Interface mutations in an antibody Fv designed against a plant SUMO

The target was the small ubiquitin-related modifier (SUMO) of Erythranthe guttata: MSTSGEEENQKPIAQPGYVNIKVNSQDGKQVFFRINRNTPLKKLMCAYRAKESLDNSIVFLFNGGRIRETHTPDKLEMKDGDEIDAMSNQIGGATSTDHA

The starting binder was an antibody Fv with these heavy and light variable domains: VH: DVQLQESGPSLVKPSQTLSLTCSVTGDSSNNRHWSWIRKFPGNRLEYMGYVLYRGRAFYNPSLKSRISITRDTSKNQYYLDLNSVTTEDTATYYCANMSKYYWGQGTLVTVSA VL: DIVLTQSPATLSVTPGNSVSLSCRASQSENILLHWYQQKSHESPRLLIKYTSILESGIPSRFRGRGRGTRFRLSINSVETEDFGMYFCQQWDSEPMTFGGGTKLEIK

Computed backbone of the complex, before any changes:
Amino acid sequence: MSTSGEEENQKPIAQPGYVNIKVNSQDGKQVFFRINRNTPLKKLMCAYRAKESLDNSIVFLFNGGRIRETHTPDKLEMKDGDEIDAMSNQIGGATSTDHA
Amino acid sequence: DVQLQESGPSLVKPSQTLSLTCSVTGDSSNNRHWSWIRKFPGNRLEYMGYVLYRGRAFYNPSLKSRISITRDTSKNQYYLDLNSVTTEDTATYYCANMSKYYWGQGTLVTVSA
Amino acid sequence: DIVLTQSPATLSVTPGNSVSLSCRASQSENILLHWYQQKSHESPRLLIKYTSILESGIPSRFRGRGRGTRFRLSINSVETEDFGMYFCQQWDSEPMTFGGGTKLEIK
């Protein structure tokens, strides 16, 4: 089921055309991905949902804006260590995802 | 400690280009995008667009033919140009980082003859 | 564009009472909404992000909730410092949009 948005063992690899991305869940867990800058983020989203046993109700946010499946890290000018927030719009009440 | 400060003319004549500068001080080198937002006299907020650190920009389609957002990373500045203004462009203009929720103080620009 | 419709336009309240402000989105699919407060001559201040997450430093009397197209900001036991304008905001799709605002004023 995994495709191009491979999760790495949390070691950043500085290779041309690749970027290392952290995905933050609402409960504070992080999952790391290494992805080609020109690869659609759909692959990261699908891999994350599969790894975390999640469905399509999860939305992905970068810099406060929703990521679309056709966006690429290059189009969004992502850098190594950038963070994506994975959020559910069905969760009521205060849920902390702040990991500062 | 990140501070954003808008600067530029407070009065612009119709048909001219409105040009504003956002100067960023503090921890700006890690920020990824810089937005312009304006508030009209009736308290309506309008998102105008943003520019990314490599210069790629995204504009509100309602402004796309008239707007340009650019940047100079060596000066920690980014710029708004709005062409062919009319009195309907009178607003308070803010620069902002919408991922970290930093807002400038805003600058009122009046468009009148 | 996603249109955000806030109601009521003006809400008068006696301090100590609780209020609820509404924001309705023109589209329903998995939108996460942010709420801002703006007082006269100030820049907008983020209160709630992603529908329900309280921003650091914001009093716990503020609470956001919502689902689908219907969102609310609640203020439990309004204090005098809470009067001002409130805006909802989305970045589910471009362009980012704001609601028309609700003015919270002293009764």
């Amino acid at each position: 089921m995994s495709t191009s948005g491979e999760e790495e063992n949390q070691k950043p690899i500085a290779q041309p055309g690749y970027v290392n991305i952290k995905v933050n869940s609402q409960d504070g867990k992080q999952v790391f991905f290494r992805i080609n800058r020109n690869t659609p983020l759909k692959k990261l989203m699908c891999a994350y949902r599969a790894k975390e046993s999640l469905d399509n109700s999860i939305v992905f946010l970068f810099n406060g804006g929703r990521i679309r499946e056709t966006h690429t890290p290059d189009k969004l000018e992502m850098k190594d260590g950038d963070e994506i927030d994975a959020m559910s719009n069905q969760i009521g009440g205060a849920t902390s995802t702040d990991h500062a | 400690d990140v501070q954003l400060q808008e600067s530029g003319p407070s009065l612009v004549k119709p048909s001219q280009t409105l040009s504003l500068t956002c100067s960023v001080t503090g921890d700006s080198s890690n920020n990824r995008h810089w937005s312009w937002i304006r508030k009209f006299p009736g308290n309506r907020l309008e998102y105008m667009g943003y520019v990314l650190y490599r210069g790629r920009a995204f504009y509100n389609p309602s402004l796309k033919s008239r707007i340009s957002i650019t940047r100079d990373t060596s000066k920690n500045q980014y710029y708004l140009d709005l062409n062919s203004v009319t009195t309907e462009d009178t607003a308070t203009y803010y620069c902002a980082n919408m991922s970290k929720y930093y807002w400038g103080q805003g600058t009122l620009v009046t468009v009148s003859a | 564009d996603i249109v955000l419709t806030q109601s009521p336009a003006t809400l008068s309240v006696t301090p100590g009472n609780s209020v609820s402000l509404s924001c309705r989105a023109s589209q329903s699919e998995n939108i996460l909404l942010h709420w801002y407060q703006q007082k006269s001559h100030e820049s907008p201040r983020l209160l709630i992000k992603y529908t329900s997450i309280l921003e650091s430093g914001i009093p716990s009397r503020f609470r956001g909730r919502g689902r689908g197209t219907r969102f609310r900001l609640s203020i439990n036991s309004v204090e005098t410092e809470d009067f001002g304008m409130y805006f909802c905001q989305q970045w589910d799709s471009e362009p980012m949009t704001f609601g028309g605002g609700t003015k919270l004023e002293i009764k």

Residues are numbered sequentially along each chain. Those labelled heavy or light belong to the binder. The site lay mainly on target loops and strands. In the starting model, the heavy chain met a largely charged stretch from target D74 to D82, chiefly through CDR-H2, and also touched target N63. The light chain covered a hydrophobic strand patch (target V59, L61 and M87), nearby target N89, and the loop from target G64 to R68.

All structures and outcomes described here were computed, and no affinity was measured. Each trial was built on, and compared with, the best design so far, called the reference.

Trial 1. Heavy R56K lowered predicted affinity. In CDR-H2, the arginine had formed a salt bridge with target D74, packed against target K75, and made hydrogen bonds involving backbone atoms with target K75 and E77. The lysine variant could not be placed reliably on the target. Since lysine kept the positive charge, side-chain shape or hydrogen-bonding geometry probably mattered more than charge alone.

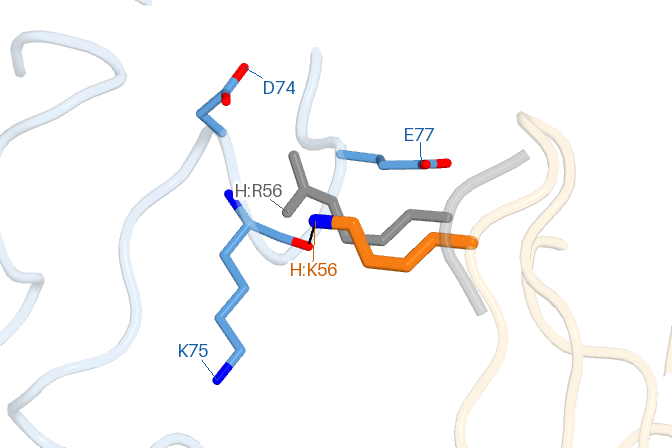
Heavy R56K is shown with target D74, K75 and E77, with the old side chain in gray, the new one in orange and target residues in blue. Throughout, dashed lines are the polar contacts of just the one model drawn; the text goes by what most predictions agree on, which may be fewer bonds.

Trial 2. Light S93R came out ahead in the prediction and became the reference. The CDR-L3 serine had only grazed target R68. Arginine put a second positive charge close to that residue, which would ordinarily be unfavorable, and heavy L52 lost its packing against target L76. The contacts did not explain the gain.

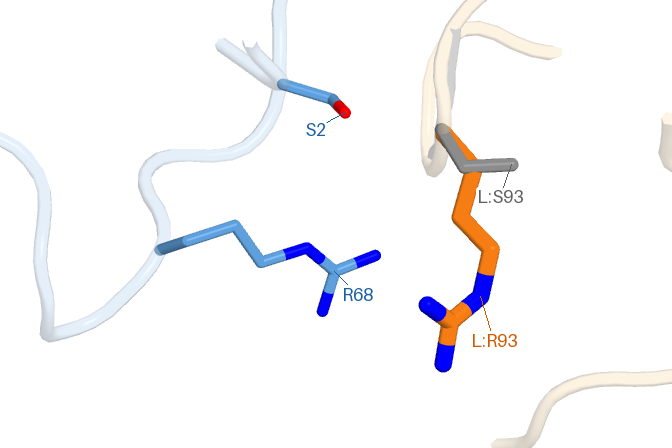
Light S93R is shown with target S2 and R68.

Trial 3. Heavy Y53K came out behind in the prediction and was dropped. In the reference, this CDR-H2 tyrosine made only marginal contact with target E77, and lysine found no consistent partner. The binder shifted, bringing heavy H33 against target N63 and light S52 against target I91, while light L32 left target M87. The aromatic ring may have helped indirectly, by supporting the loop's position.

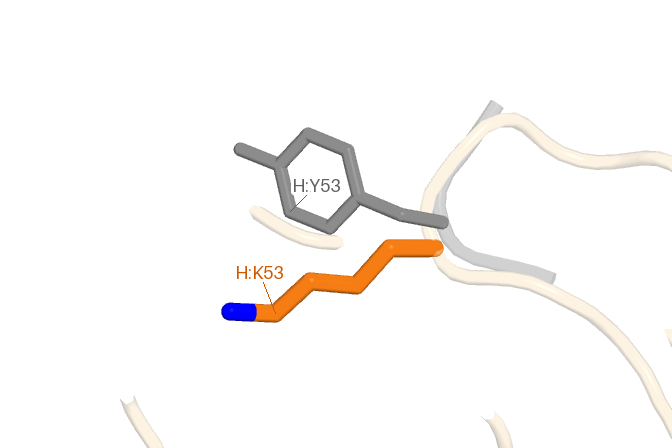
Heavy Y53K is shown with no target residue near enough to be drawn.

Trial 4. Heavy Y53W with light L32N, S52R and R93N gave much lower predicted affinity and no dependable model of the complex. Light L32 had packed against target V59, M87 and N89, and light S52 against target G92. Heavy Y53 had brushed target E77, and light R93 had lain near target R68. Placing a polar amide on the hydrophobic patch was a plausible cause, but this trial could not separate the four mutations.

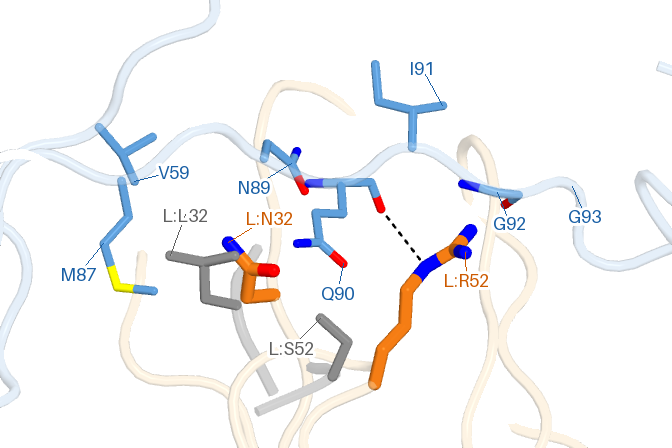
Light L32N and S52R are shown with target V59, M87 and N89 through G93.

Trial 5. With heavy R54I, predicted affinity was far lower. The CDR-H2 arginine had packed against target E77 and shared a backbone hydrogen bond with it, while sitting near the like charge of target R37. Isoleucine removed that possible repulsion, yet the binding mode became uncertain. A long, polar side chain seemed better suited to the acidic target E77 than a branched, hydrophobic one.

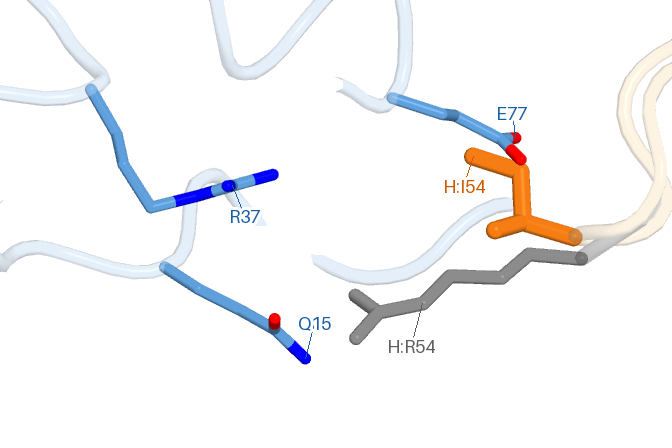
Heavy R54I is shown with target Q15, R37 and E77.

Trial 6. Heavy Y59W and S99T, combined with light Y50F and D92K, fell far behind in the prediction and left the binder's placement unresolved. Light D92 in CDR-L3 had formed salt bridges with target R66 and R68, so reversing its charge was the most obvious suspect. However, light Y50 had also packed against target L61 and M87, and heavy S99 against target N63, whereas heavy Y59 had no lasting contact. No single mutation could be blamed.

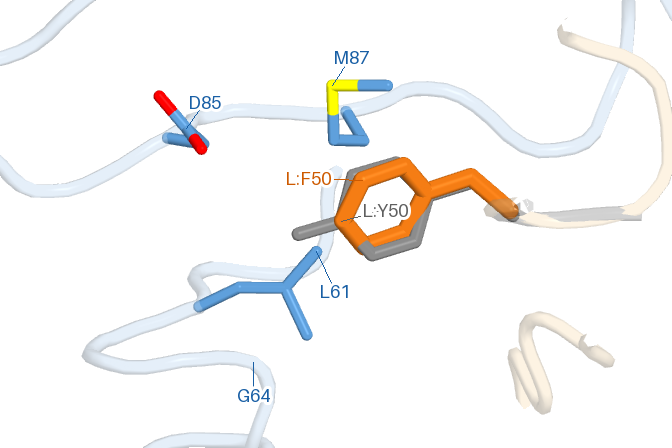
Light Y50F is shown with target L61, G64, D85 and M87.

Trial 7. Heavy Y50Q left predicted affinity essentially unchanged and was not kept. Neither tyrosine nor glutamine at this CDR-H2 position engaged the target consistently, which probably explained the tolerance. The binder shifted and heavy H33 came to rest against target N63, without a net benefit.

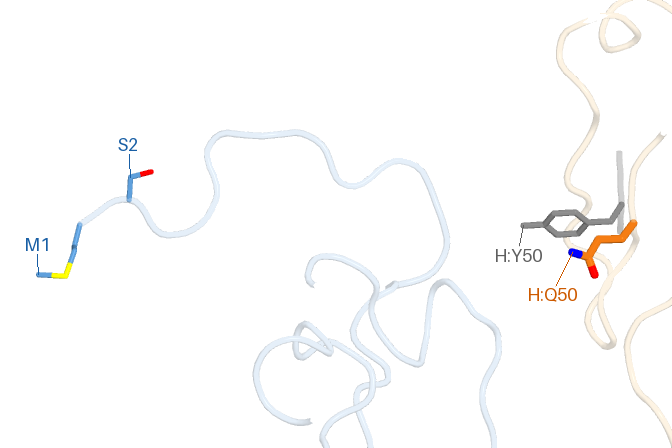
Heavy Y50Q is shown with target M1 and S2.

Trial 8. Heavy M98A came out about level in the prediction, so the reference stood. The CDR-H3 methionine had no persistent target contact, and alanine only skimmed target N63. A shift in the complex added hydrogen bonds from heavy Y53 to target E77 and from light Y50 to target D85, and packed light I53 against target M87. These extra contacts did not translate into higher predicted affinity.

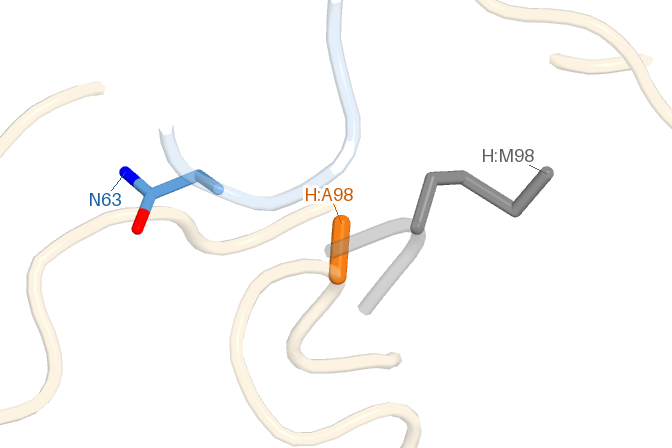
Heavy M98A is shown with target N63.

Trial 9. Light L32N, now tested alone, lowered predicted affinity sharply. The CDR-L1 leucine had rested on target V59, M87 and N89, whereas the asparagine variant yielded no trustworthy arrangement. The two side chains are similar in size, which suggested that this surface favored a nonpolar partner. The mutation was thus sufficient for a large loss like that in trial 4, although the others in that set might also have contributed.

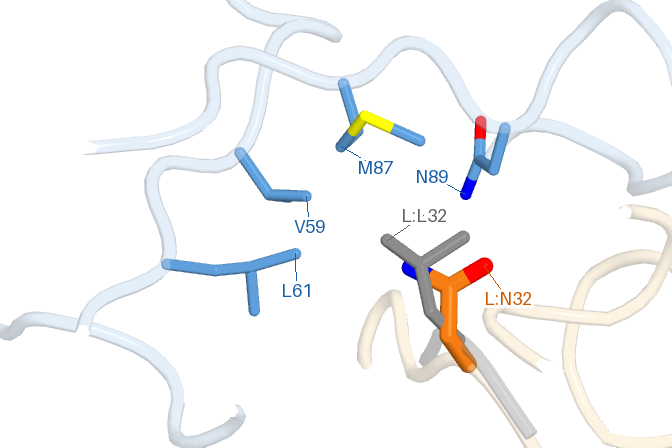
Light L32N is shown with target V59, L61, M87 and N89.

Trial 10. Four CDR-H2 mutations, heavy Y50F, L52M, R54S and G55Q, together gave lower predicted affinity. Heavy L52 and R54 had both packed against target E77, heavy G55 had touched it lightly, and heavy Y50 had no regular partner. The variant's contacts could not be assigned with confidence. A disturbed fit around target E77 was a reasonable inference, consistent with trial 5, but the individual effects were not isolated.

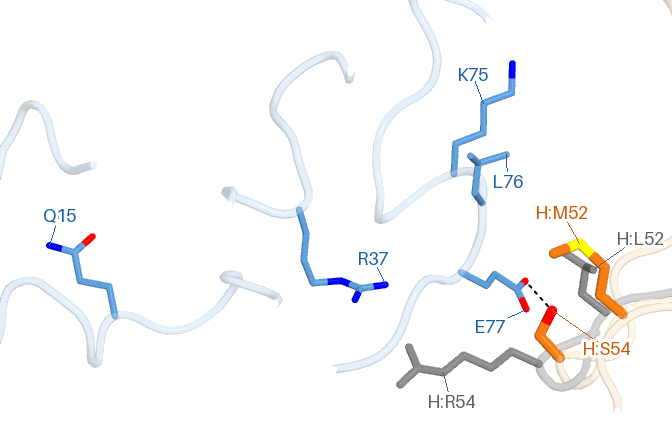
Heavy L52M and R54S are shown with target Q15, R37, K75, L76 and E77.

Trial 11. The combination of heavy R32M, H33F, Y50E and F58W came out far behind in the prediction, with no well-defined complex. In CDR-H1, heavy R32 had formed a salt bridge with target D82 and packed against the similarly charged target K79, while heavy H33 had just reached target N63. Heavy Y50 and F58 had lacked stable contacts. The loss could have reflected the changed charges, the bulkier rings or both.

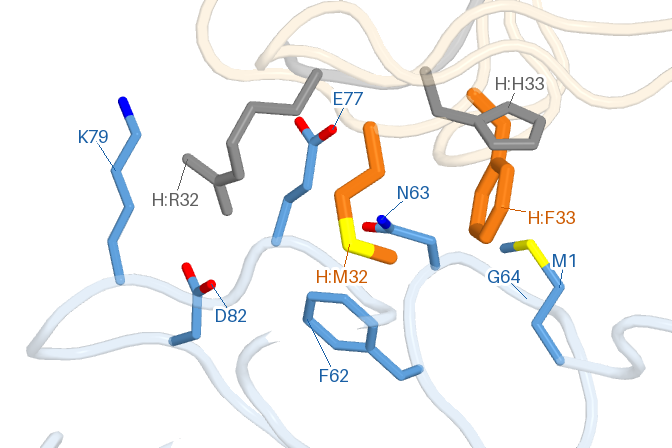
Heavy R32M and H33F are shown with target residues including N63, K79 and D82.

Trial 12. Light I31F raised predicted affinity and joined light S93R in the reference. The CDR-L1 isoleucine had scarcely reached target N89, but phenylalanine packed against target V59, M87, S88 and N89. The larger ring probably covered the hydrophobic patch more fully. As the binder shifted, light L32 moved off target V59 and M87 and onto target R66, and light N30 stopped packing against target N89. Heavy L52 regained target L76, and heavy Y53 gained a backbone hydrogen bond with target E77.

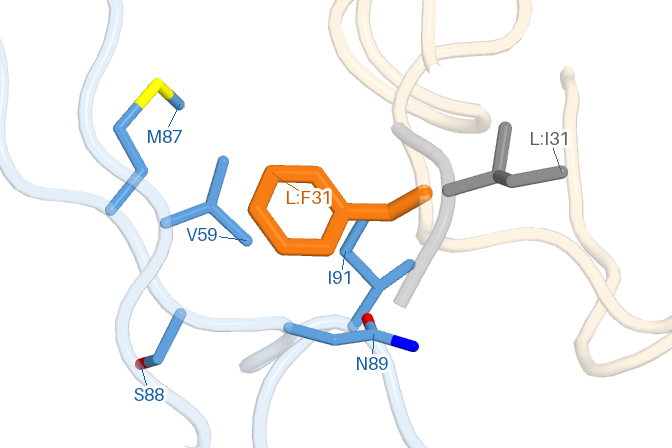
Light I31F is shown with target V59, M87, S88, N89 and I91.

Trial 13. Light L32R gave much lower predicted affinity and was discarded. The leucine now lay against target L61 and R66, and no reliable complex emerged once it was replaced. Arginine would have brought a positive charge next to both a hydrophobic residue and another arginine. Together with trial 9, this pointed to a preference for a nonpolar side chain here.

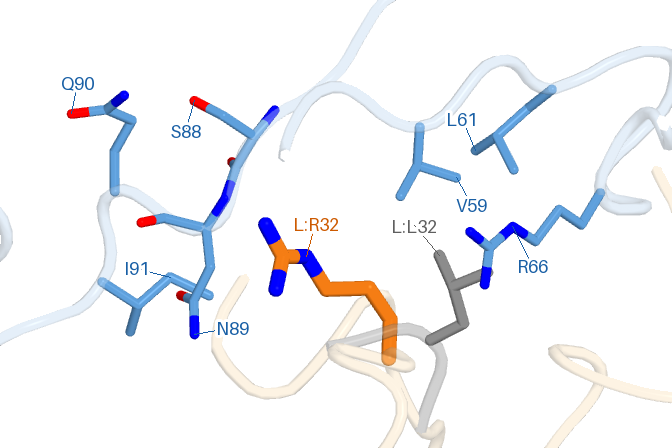
Light L32R is shown with target residues including V59, L61, R66 and N89.

Trial 14. Heavy S29N, R32G, H33Y and R56N came out far ahead in the prediction, and all four entered the reference. Where histidine had hardly met target N63, heavy Y33 packed against target N63 and G65 and hydrogen-bonded to the backbone of target F62. Heavy G32 only brushed target N63, giving up the salt bridge with target D82 and the like-charge contact with target K79. Heavy N56 exchanged the salt bridge with target D74 for a hydrogen bond to its backbone, and kept hydrogen bonds with target K75 and E77. As trial 1 had suggested, hydrogen bonding there seemed to matter more than charge. Heavy position 29 had no steady contact before or after. The binder also shifted, so that heavy S99 gained a hydrogen bond to the backbone of target N63 and heavy F58 lost contact with target K75. A closer fit to the target N63 loop was a plausible explanation, but the gain belonged to the set as a whole.

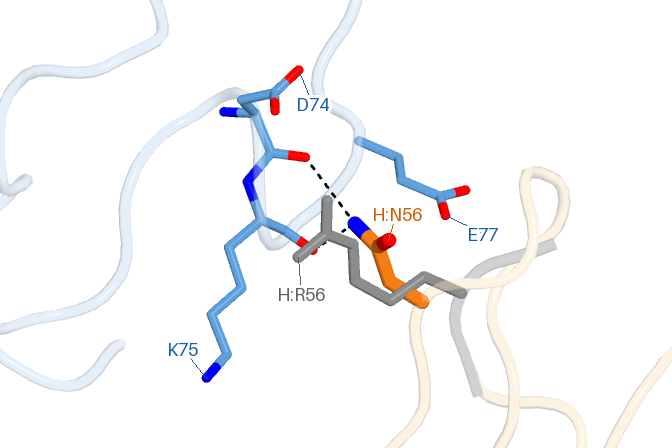
Heavy R56N is shown with target D74, K75 and E77.

Trial 15. After heavy L52F, predicted affinity was far lower, and the reference was retained. The CDR-H2 leucine had packed against target L76 and E77, while the phenylalanine variant had no convincing placement. Both residues are hydrophobic, so the ring was probably too large or too rigid for the space.

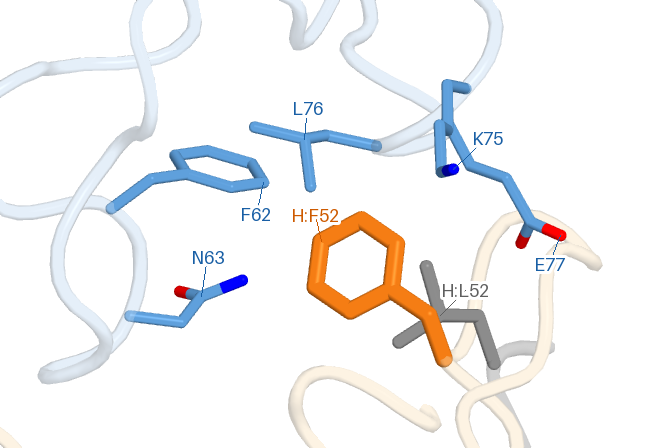
Heavy L52F is shown with target F62, N63, K75, L76 and E77.

The best design came from trial 14 and carried heavy S29N, R32G, H33Y and R56N with light I31F and S93R. Its predicted affinity was far higher than that of the starting Fv, and its interface was modelled with confidence.

Its sequence was: VH: DVQLQESGPSLVKPSQTLSLTCSVTGDSNNNGYWSWIRKFPGNRLEYMGYVLYRGNAFYNPSLKSRISITRDTSKNQYYLDLNSVTTEDTATYYCANMSKYYWGQGTLVTVSA VL: DIVLTQSPATLSVTPGNSVSLSCRASQSENFLLHWYQQKSHESPRLLIKYTSILESGIPSRFRGRGRGTRFRLSINSVETEDFGMYFCQQWDREPMTFGGGTKLEIK

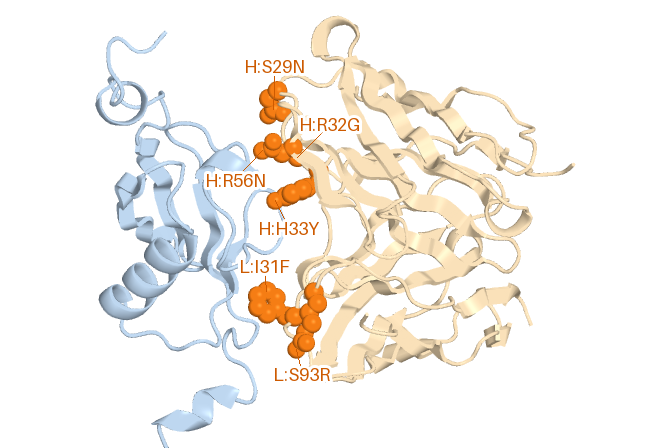
The whole final complex is shown with the target in pale blue, the binder in pale orange and the side chains that differ from the start as orange spheres.

On the strand patch of target V59, L61 and M87, the predictions favored hydrophobic cover from aromatic light F31 and aliphatic light L32, with light Y50 alongside. Along target F62 to R68, the favored design offered aromatic packing from heavy Y33 and light W91, hydrogen bonds to the backbone from heavy Y33 and S99, and acidic light D92 opposite target R66. Around target D74 to E77, it used leucine at heavy 52, a long polar arginine at heavy 54 and a hydrogen-bonding asparagine at heavy 56. Tyrosine at heavy 53 and arginine at light 93 were also preferred, for less clear reasons. The predictions argued against polar or charged residues at light 32, phenylalanine at heavy 52, isoleucine at heavy 54, and lysine at heavy 53 or 56. Support for heavy Y33 and N56, and for avoiding charge reversal at light 92, came only from combined mutations and was less certain.